# An antibody against a hydrophobic, acidic face of a DUF4926 domain

A surface that mixes exposed hydrocarbon with carboxylates poses a chemical problem: a binder must cover the greasy side chains without stranding the neighboring charges away from water. The DUF4926 domain-containing protein of Corynebacterium presented such a site to an antibody Fv. All structures here were computed, and every gain, loss or preservation of binding was judged by calculation, not measured.

Target: MPFNLFQTVRLTTDIPADESIDPPEPALSAGTTGTVVDLLDGTAYLVEFADDQGRTIALPALTEDQITRA

Starting antibody: VH: QVQLVQSGAEVKKPGSSVKVSCKASGGFTIISLFSWVRQAPGQGLEWMGGIITDNLKPNYAQKFQGRVTITADESTSTAYMELSSLRSEDTAVYYCARLYYDGELKEFWGQGTLVTVSS VL: DIVMTQSPDSLAVSLGERATINCKSSQSLVSKLYGRELLAWYQQKPGQPPKLLIYWGSTRASGVPDRFSGSGSGTDFTLTISSLQAEDVAVYYCQQMFPFPFTFGQGTKVEIK

Backbone model:
């Protein structure tokens, strides 16, 4: 089932930190919620994860099986 | 047709608060990002913060962190922005904007609310 | 917060000529694999709210004429008006749209020469 733009989703798996980019992105644990911010080719999604102040800390591209409805 | 109708102009004293409303005529059925953007006289646009209707968690620009509160009420299809500890430099037109996707990105803007802060 | 810097601050262009507005971000706006540029362009005419012109770097919003185009990637972005019309006199803003918080450029005023 496809996810829509701005929909809240939840990680089904851990996502490792990415220190190869600027700014670096922290690791994310399974169960963490995020927001769909782009619909990549219908097989992947750009998902925004934010800190407790709502500032984005990571923008990973995730496949449908890495997220679920929150 | 989607319309955003904002509350009327306000005149405020320094140190007080203002709460501006933004009612969406089509309701909140499509998940949307509501943004608040202000524009001081003769100045550019300044993004203050936003809220996504699916999780109702607000996001704030650093400049306004601690002074701004953004909320949304699904039952009345209304978004709100409250700015506290007002100063004269907060005199501006305050806009709400609704961004959503229905096969393409669409964004609609309210008419703007003038807030004047003067002693 | 990401800083968006536009150039020039103002621009005078003859009717029918090309107008070019540049926008530079303090951080890359490129998303990972197959992502789009998370950048928008707005037009604001006097006394009106802004109007979305371009989103995802280069996609025209509904109803926006073909003469408007967006390009660029990473930190450098361009709005081009291929043949300036009288109704295009406005202030143009770029906006970074993710990560939060969003930020606008300072604006570029476009006038008829």

Numbering runs sequentially along each chain. Antibody residues are marked heavy-chain or light-chain. Each round mutated the incumbent, the best design so far, and was compared with it.

## The heavy-chain loops and light-chain L1

Round 1 combined heavy-chain D54->Y in loop H2 with light-chain Y34->W in L1. The aspartate had hydrogen-bonded to target T8, including its backbone, while the tyrosine only grazed target L40. Predicted affinity decreased, and the starting design stayed. The new tyrosine lay against target Q7 and T8, and the tryptophan against target L40, A44 and A61. Extra packing may not have repaid the lost hydrogen bonds, though neither mutation was tested alone.

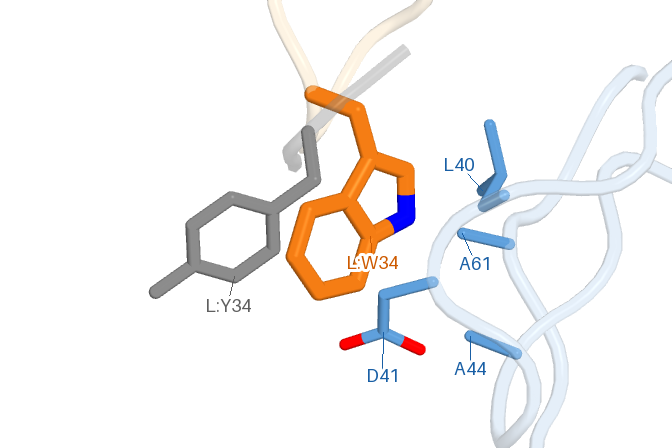
Light-chain Y34->W beside target L40, D41, A44 and A61, with the old side chain gray, the new one orange and target residues blue. In every panel, a dashed line is a polar contact in that particular model; the discussion ignores those that don't recur across predictions.

In round 2, heavy-chain Y100->K replaced an H3 residue that merely brushed target F6. The mutation was predicted to be neutral and was not kept. Lysine was just as marginal a contact, suggesting that this side chain contributed little.

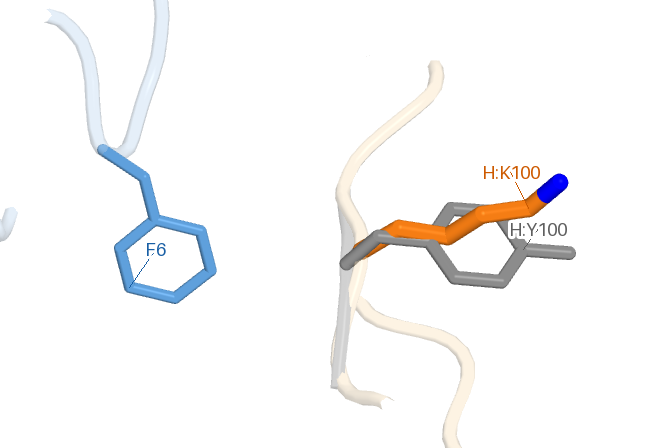
Heavy-chain Y100->K near target F6.

## Light-chain L3 and L1

Round 3 brought together heavy-chain L99->F and light-chain E37->R, P99->V and P101->Q. The leucine had rested on target F6, and the glutamate had no stable partner. In L3, light-chain P99 had contacted target T56 and L59, and light-chain P101 target R55. Predicted affinity increased greatly, making this the incumbent.

The antibody settled into a shifted pose. Heavy-chain F99 still met target F6, while light-chain R37 formed a salt bridge with target D38 and leaned on target L40. Light-chain V99 contacted target F6, T35 and V37, and its backbone hydrogen-bonded to target E48; light-chain Q101 made only glancing contact. Reversing a charge near an acid plausibly helped, as might removing proline, which has no backbone NH to donate. Credit could not be divided among the mutations.

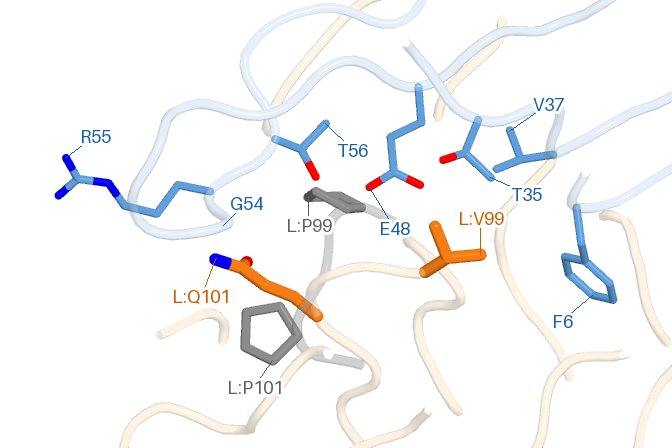
Light-chain P99->V and P101->Q among target F6, T35, V37, E48 and R55, with the old binder laid onto the new pose.

Light-chain S31->K, in round 4, altered an L1 serine at the fringe of target E25 and L59. By the model, the variant was more likely to bind, and it became the incumbent. The lysine itself found no steady partner, but light-chain L29 now reached target E25 and T56, and light-chain K32 also lay against target E25. The benefit may have been indirect, through loop placement or longer-range attraction to the acidic surface.

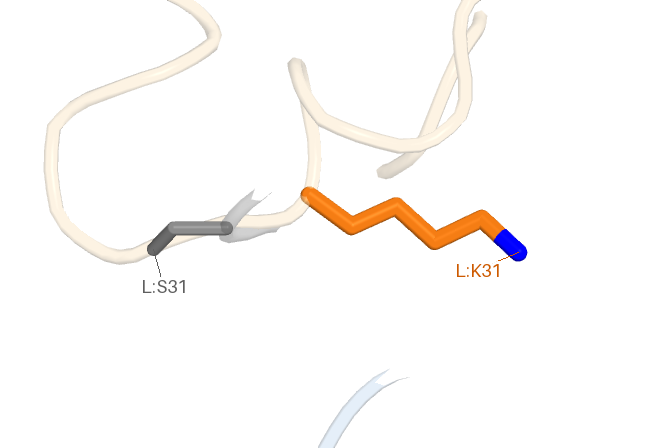
Light-chain S31->K, with the old binder laid onto the new pose and no target residue close enough to draw.

## Around the target's L5, F6 and D38

Round 5 paired heavy-chain I31->L, at an H1 position contacting target F6 and Q7, with light-chain Y34->L, whose ring by then covered target L40, L46 and A61. The pair was predicted to be strongly deleterious and was dropped. Heavy-chain L31 kept the same partners, but light-chain L34 fell short of target A61, and the L1 contacts gained in round 4 disappeared. Reduced coverage was one possible cause; the altered branching in H1 was another.

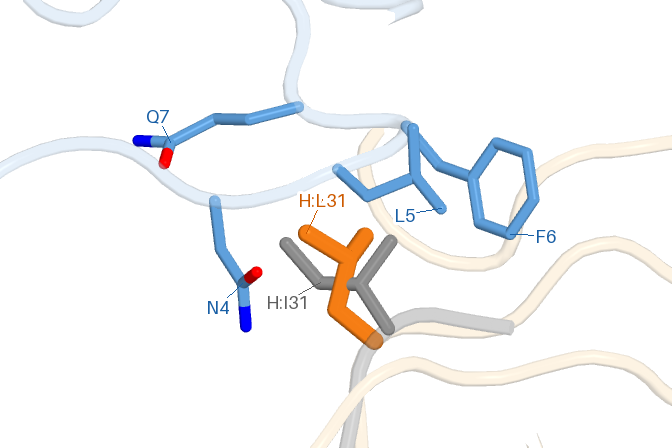
Heavy-chain I31->L beside target N4, L5, F6 and Q7.

Round 6 tested heavy-chain Y101->N, where the H3 tyrosine lay across target L5 and L39. Predicted affinity decreased sharply, so tyrosine stayed. Asparagine reached only target L5. A small polar amide was probably a poor substitute for an aromatic face against these leucines, and new salt bridges from L1 did not compensate.

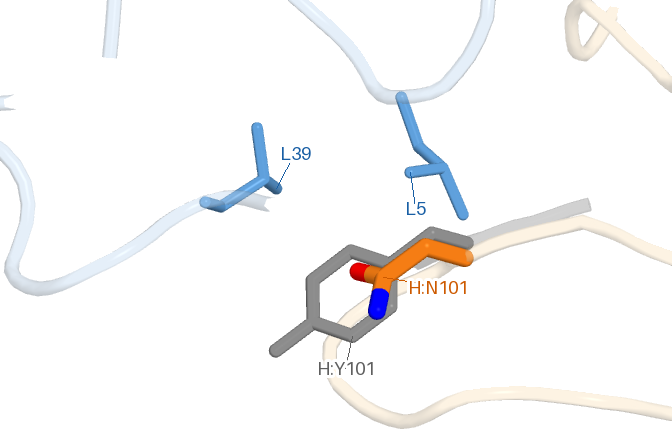
Heavy-chain Y101->N with target L5 and L39.

Light-chain W56->Y followed in round 7. This L2 tryptophan had rested on target L5 and D38 and hydrogen-bonded to the backbone of target V37. The model made the variant much less likely to bind, and it was discarded. Tyrosine preserved the hydrogen bond and the contact with target D38 but lost target L5. The breadth of the indole ring therefore appeared to matter.

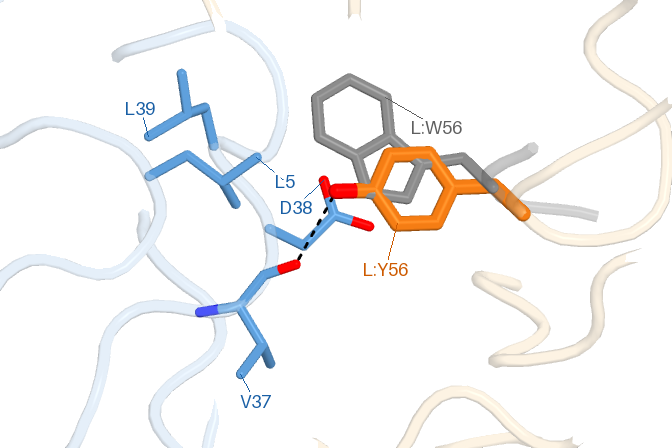
Light-chain W56->Y beside target L5, V37, D38 and L39.

## The light chain along the acidic residues

In round 8, light-chain K32->V replaced a lysine that salt-bridged target D18 and E25 and lay against target I21. The effect was predicted to be severely deleterious, and the incumbent stood. Valine held no lasting contact, presumably lacking both the reach and the charge. Neighboring light-chain K31 picked up a salt bridge to target E25 without rescuing the design.

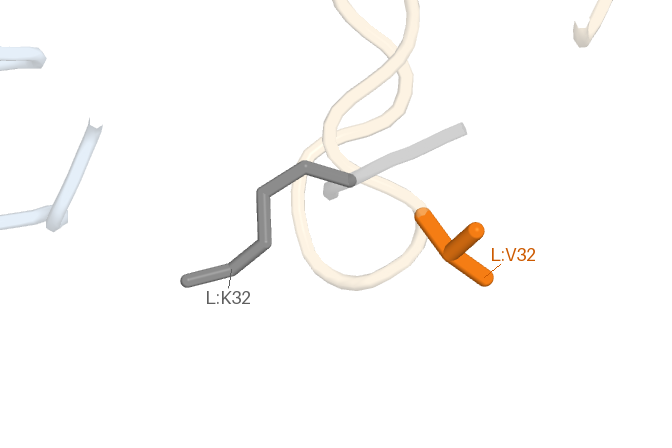
Light-chain K32->V, with the old binder laid onto the new pose and no target residue near enough to draw.

Round 9 combined light-chain W56->N, again at the indole beside target L5, V37 and D38, with light-chain F98->S, whose L3 ring rested on target E48, T56 and L59. Predicted affinity decreased steeply, and neither was kept. The asparagine hydrogen-bonded to target D38, and the serine to target E48 and T56. Such bonds largely replace ones to water, so they probably could not offset the lost aromatic packing.

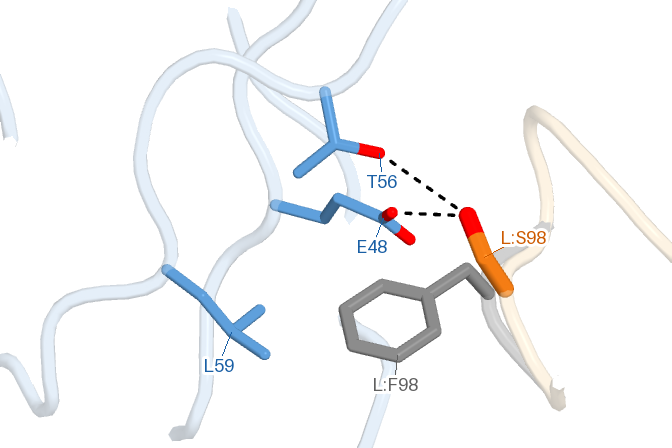
Light-chain F98->S with target E48, T56 and L59.

Round 10 introduced light-chain S28->K and L29->H. The serine had hydrogen-bonded to the backbone of target D22, and the leucine had contacted target E25, T56 and A58. Together they were predicted to be beneficial and gave the new incumbent. Histidine fitted against target I21, E25 and T56, hydrogen-bonding to E25 and the T56 backbone, while the lysine only skimmed target I21 and D22. Light-chain Q27 also gained a hydrogen bond to target T56. A ring that both packs and bonds may suit this mixed surface, although the added charge could also have contributed.

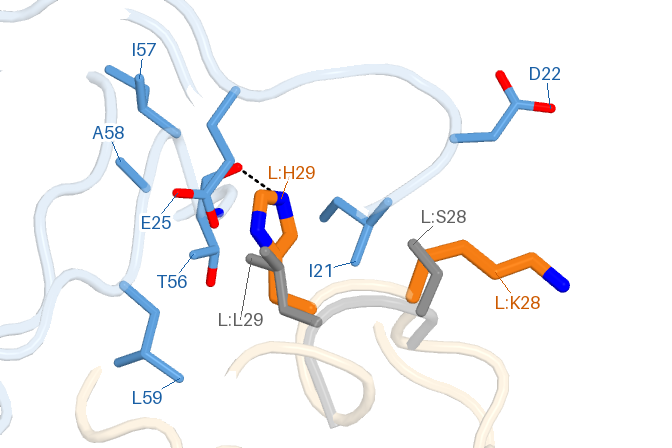
Light-chain L29->H and S28->K near target I21, D22, E25, T56 and A58.

## The surroundings of target F6, D38 and E48

Heavy-chain S32->N and light-chain R37->N made up round 11. The H1 serine had scarcely reached target F6, whereas the arginine had paired with target D38 and rested on target L40. This design was far less likely to bind, by the model, and was set aside. Neither asparagine engaged the target steadily. Losing the arginine seemed the likelier cause, even though light-chain R36 took up a salt bridge to target D38.

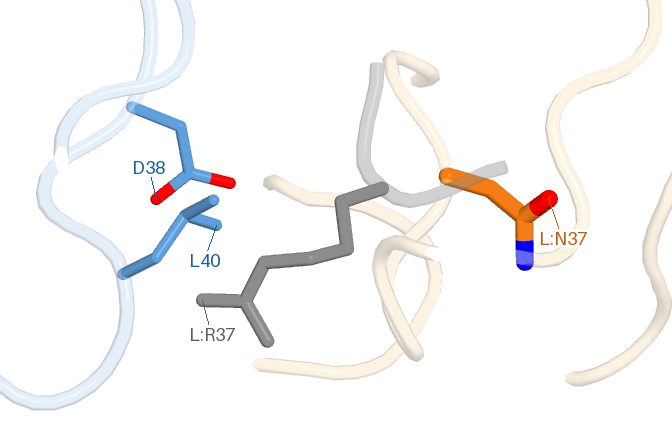
Light-chain R37->N beside target D38 and L40.

Round 12 joined heavy-chain F99->I, at a contact with target F6, to light-chain F100->H, whose ring lay on target E48, A50 and G54. Predicted affinity was essentially unchanged, so the incumbent remained. Both replacements kept those partners, and histidine added hydrogen bonds to target E48. Each position apparently allowed some latitude, unless opposing effects canceled.

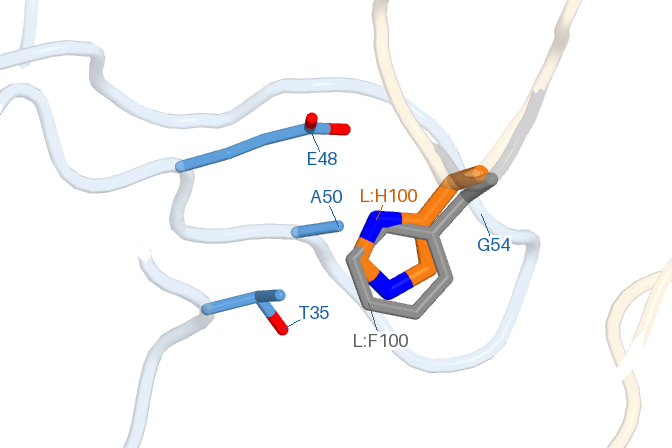
Light-chain F100->H among target T35, E48, A50 and G54.

Round 13 carried heavy-chain L33->Y with light-chain K28->I, K31->L and R37->H. The leucine had contacted target F6, both lysines had grazed target I21, and the arginine had held target D38 and L40. The combination was predicted to be highly deleterious and was rejected. Heavy-chain Y33 still met target F6 and light-chain L31 found target L46, but light-chain I28 remained peripheral and light-chain H37 had no stable partner. Stripping positive charge from L1 may have hurt, though no single mutation could be blamed.

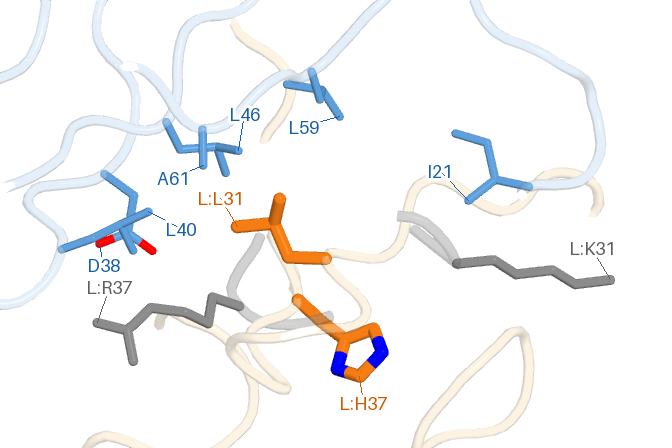
Light-chain R37->H and K31->L near target I21, D38, L40 and L46.

In round 14, heavy-chain Y100->S changed the tyrosine at the edge of target F6. The prediction was neutral, and the incumbent was retained. Serine made the same faint contact. With tyrosine, lysine and serine faring alike, this position seemed indifferent to size and charge.

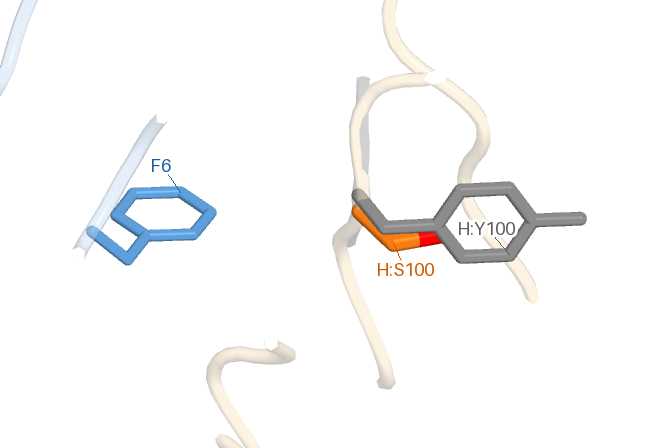
Heavy-chain Y100->S near target F6.

Round 15 isolated light-chain R37->G, removing the side chain that engaged target D38 and L40. Predicted affinity decreased, and arginine stayed. Glycine, like asparagine and histidine before it, made no steady contact, supporting a need for length and positive charge here. The loss was milder than in rounds 11 and 13, where other mutations may have added to it.

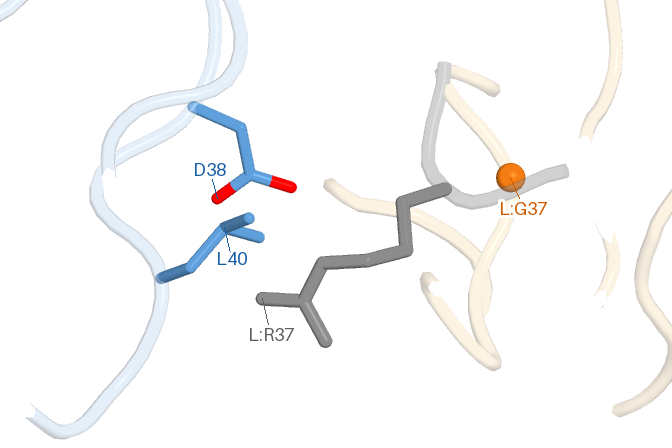
Light-chain R37->G with target D38 and L40.

## Contacts with the target's nonpolar side chains

Round 16 combined heavy-chain Y101->E, at the ring covering target L5 and L39, with light-chain G35->S, an L1 position just brushing target L59. The model rated the pair much less likely to bind, and it was dropped. Glutamate still touched both leucines, while serine had no consistent partner. A carboxylate against hydrocarbon on an acidic target was probably costly, but replacing glycine could also have strained L1.

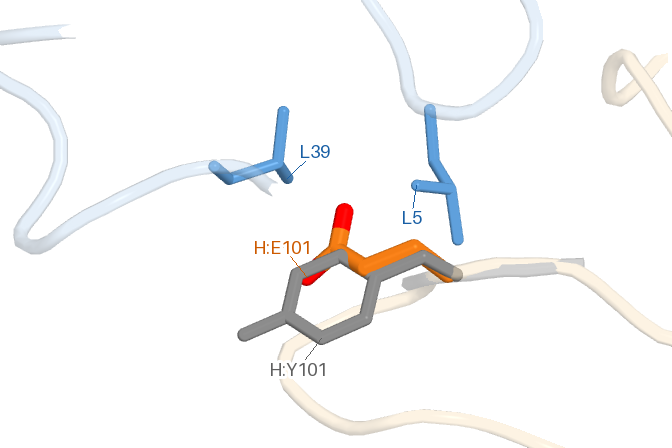
Heavy-chain Y101->E beside target L5 and L39.

Light-chain L38->V, in round 17, shortened an L1 side chain nestled against target V37, L46 and L59. It was predicted to be deleterious and was not adopted. Valine hardly reached any of them, suggesting that hydrophobicity was insufficient without leucine's length.

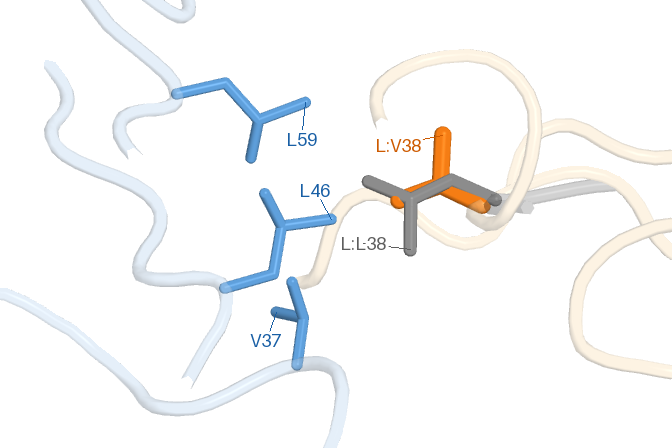
Light-chain L38->V among target V37, L46 and L59.

Round 18 applied heavy-chain I31->N with light-chain K31->S, L33->K and F100->P. The isoleucine had packed against target F6 and Q7, the lysine had grazed target I21, the leucine had grazed target L46, and the phenylalanine had covered target E48, A50 and G54. Predicted affinity decreased markedly, leaving the incumbent in place. Heavy-chain N31 traded packing for a hydrogen bond to the target F6 backbone, light-chain S31 and K33 lacked stable partners, and light-chain P100 retained only target G54. Lost packing probably contributed, although the causes could not be separated.

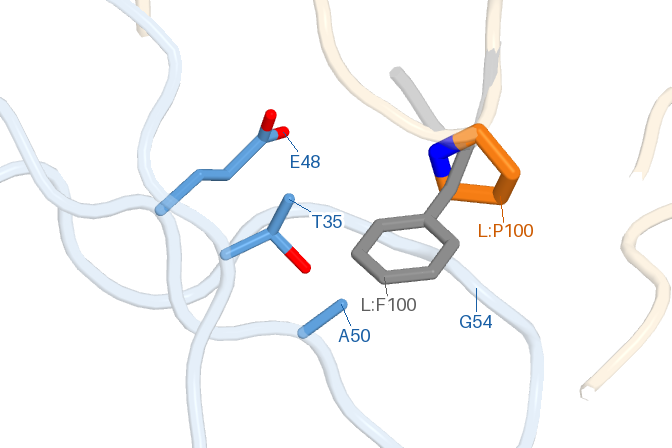
Light-chain F100->P near target T35, E48, A50 and G54.

## What this target wants

The best design overall was that of round 10, carrying heavy-chain L99->F and light-chain S28->K, L29->H, S31->K, E37->R, P99->V and P101->Q. It was predicted to bind far better than the start, with a confidently modelled interface.

Final antibody: VH: QVQLVQSGAEVKKPGSSVKVSCKASGGFTIISLFSWVRQAPGQGLEWMGGIITDNLKPNYAQKFQGRVTITADESTSTAYMELSSLRSEDTAVYYCARFYYDGELKEFWGQGTLVTVSS VL: DIVMTQSPDSLAVSLGERATINCKSSQKHVKKLYGRRLLAWYQQKPGQPPKLLIYWGSTRASGVPDRFSGSGSGTDFTLTISSLQAEDVAVYYCQQMFVFQFTFGQGTKVEIK

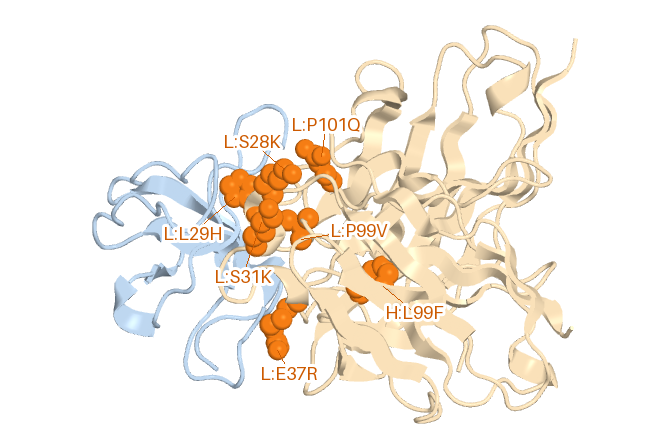
The final complex, with the target pale blue, the antibody pale orange and side chains that differ from the start as orange spheres.

The predictions favored well-fitted nonpolar coverage. Single mutations supported large aromatics at heavy-chain Y101, over target L5 and L39, and at light-chain W56, beside target L5 and D38. Light-chain L38 needed enough length to reach target V37, L46 and L59. Less directly, the results favored rings at light-chain Y34 and F98, and hydrophobic residues around target F6 at heavy-chain I31, L33 and F99 and light-chain V99.

Facing the acids, the predictions favored long cations: light-chain K32 for target D18 and E25, and light-chain R37 for target D38, with light-chain K31 apparently helping indirectly. Light-chain H29, introduced alongside K28, offered both packing and hydrogen bonding near target E25 and T56. Heavy-chain Y100 tolerated very different replacements.

The changes to avoid, by the model, were shrinking the side chains that covered the target's leucines, exchanging broad packing for small polar groups, and removing positive charge from light-chain L1.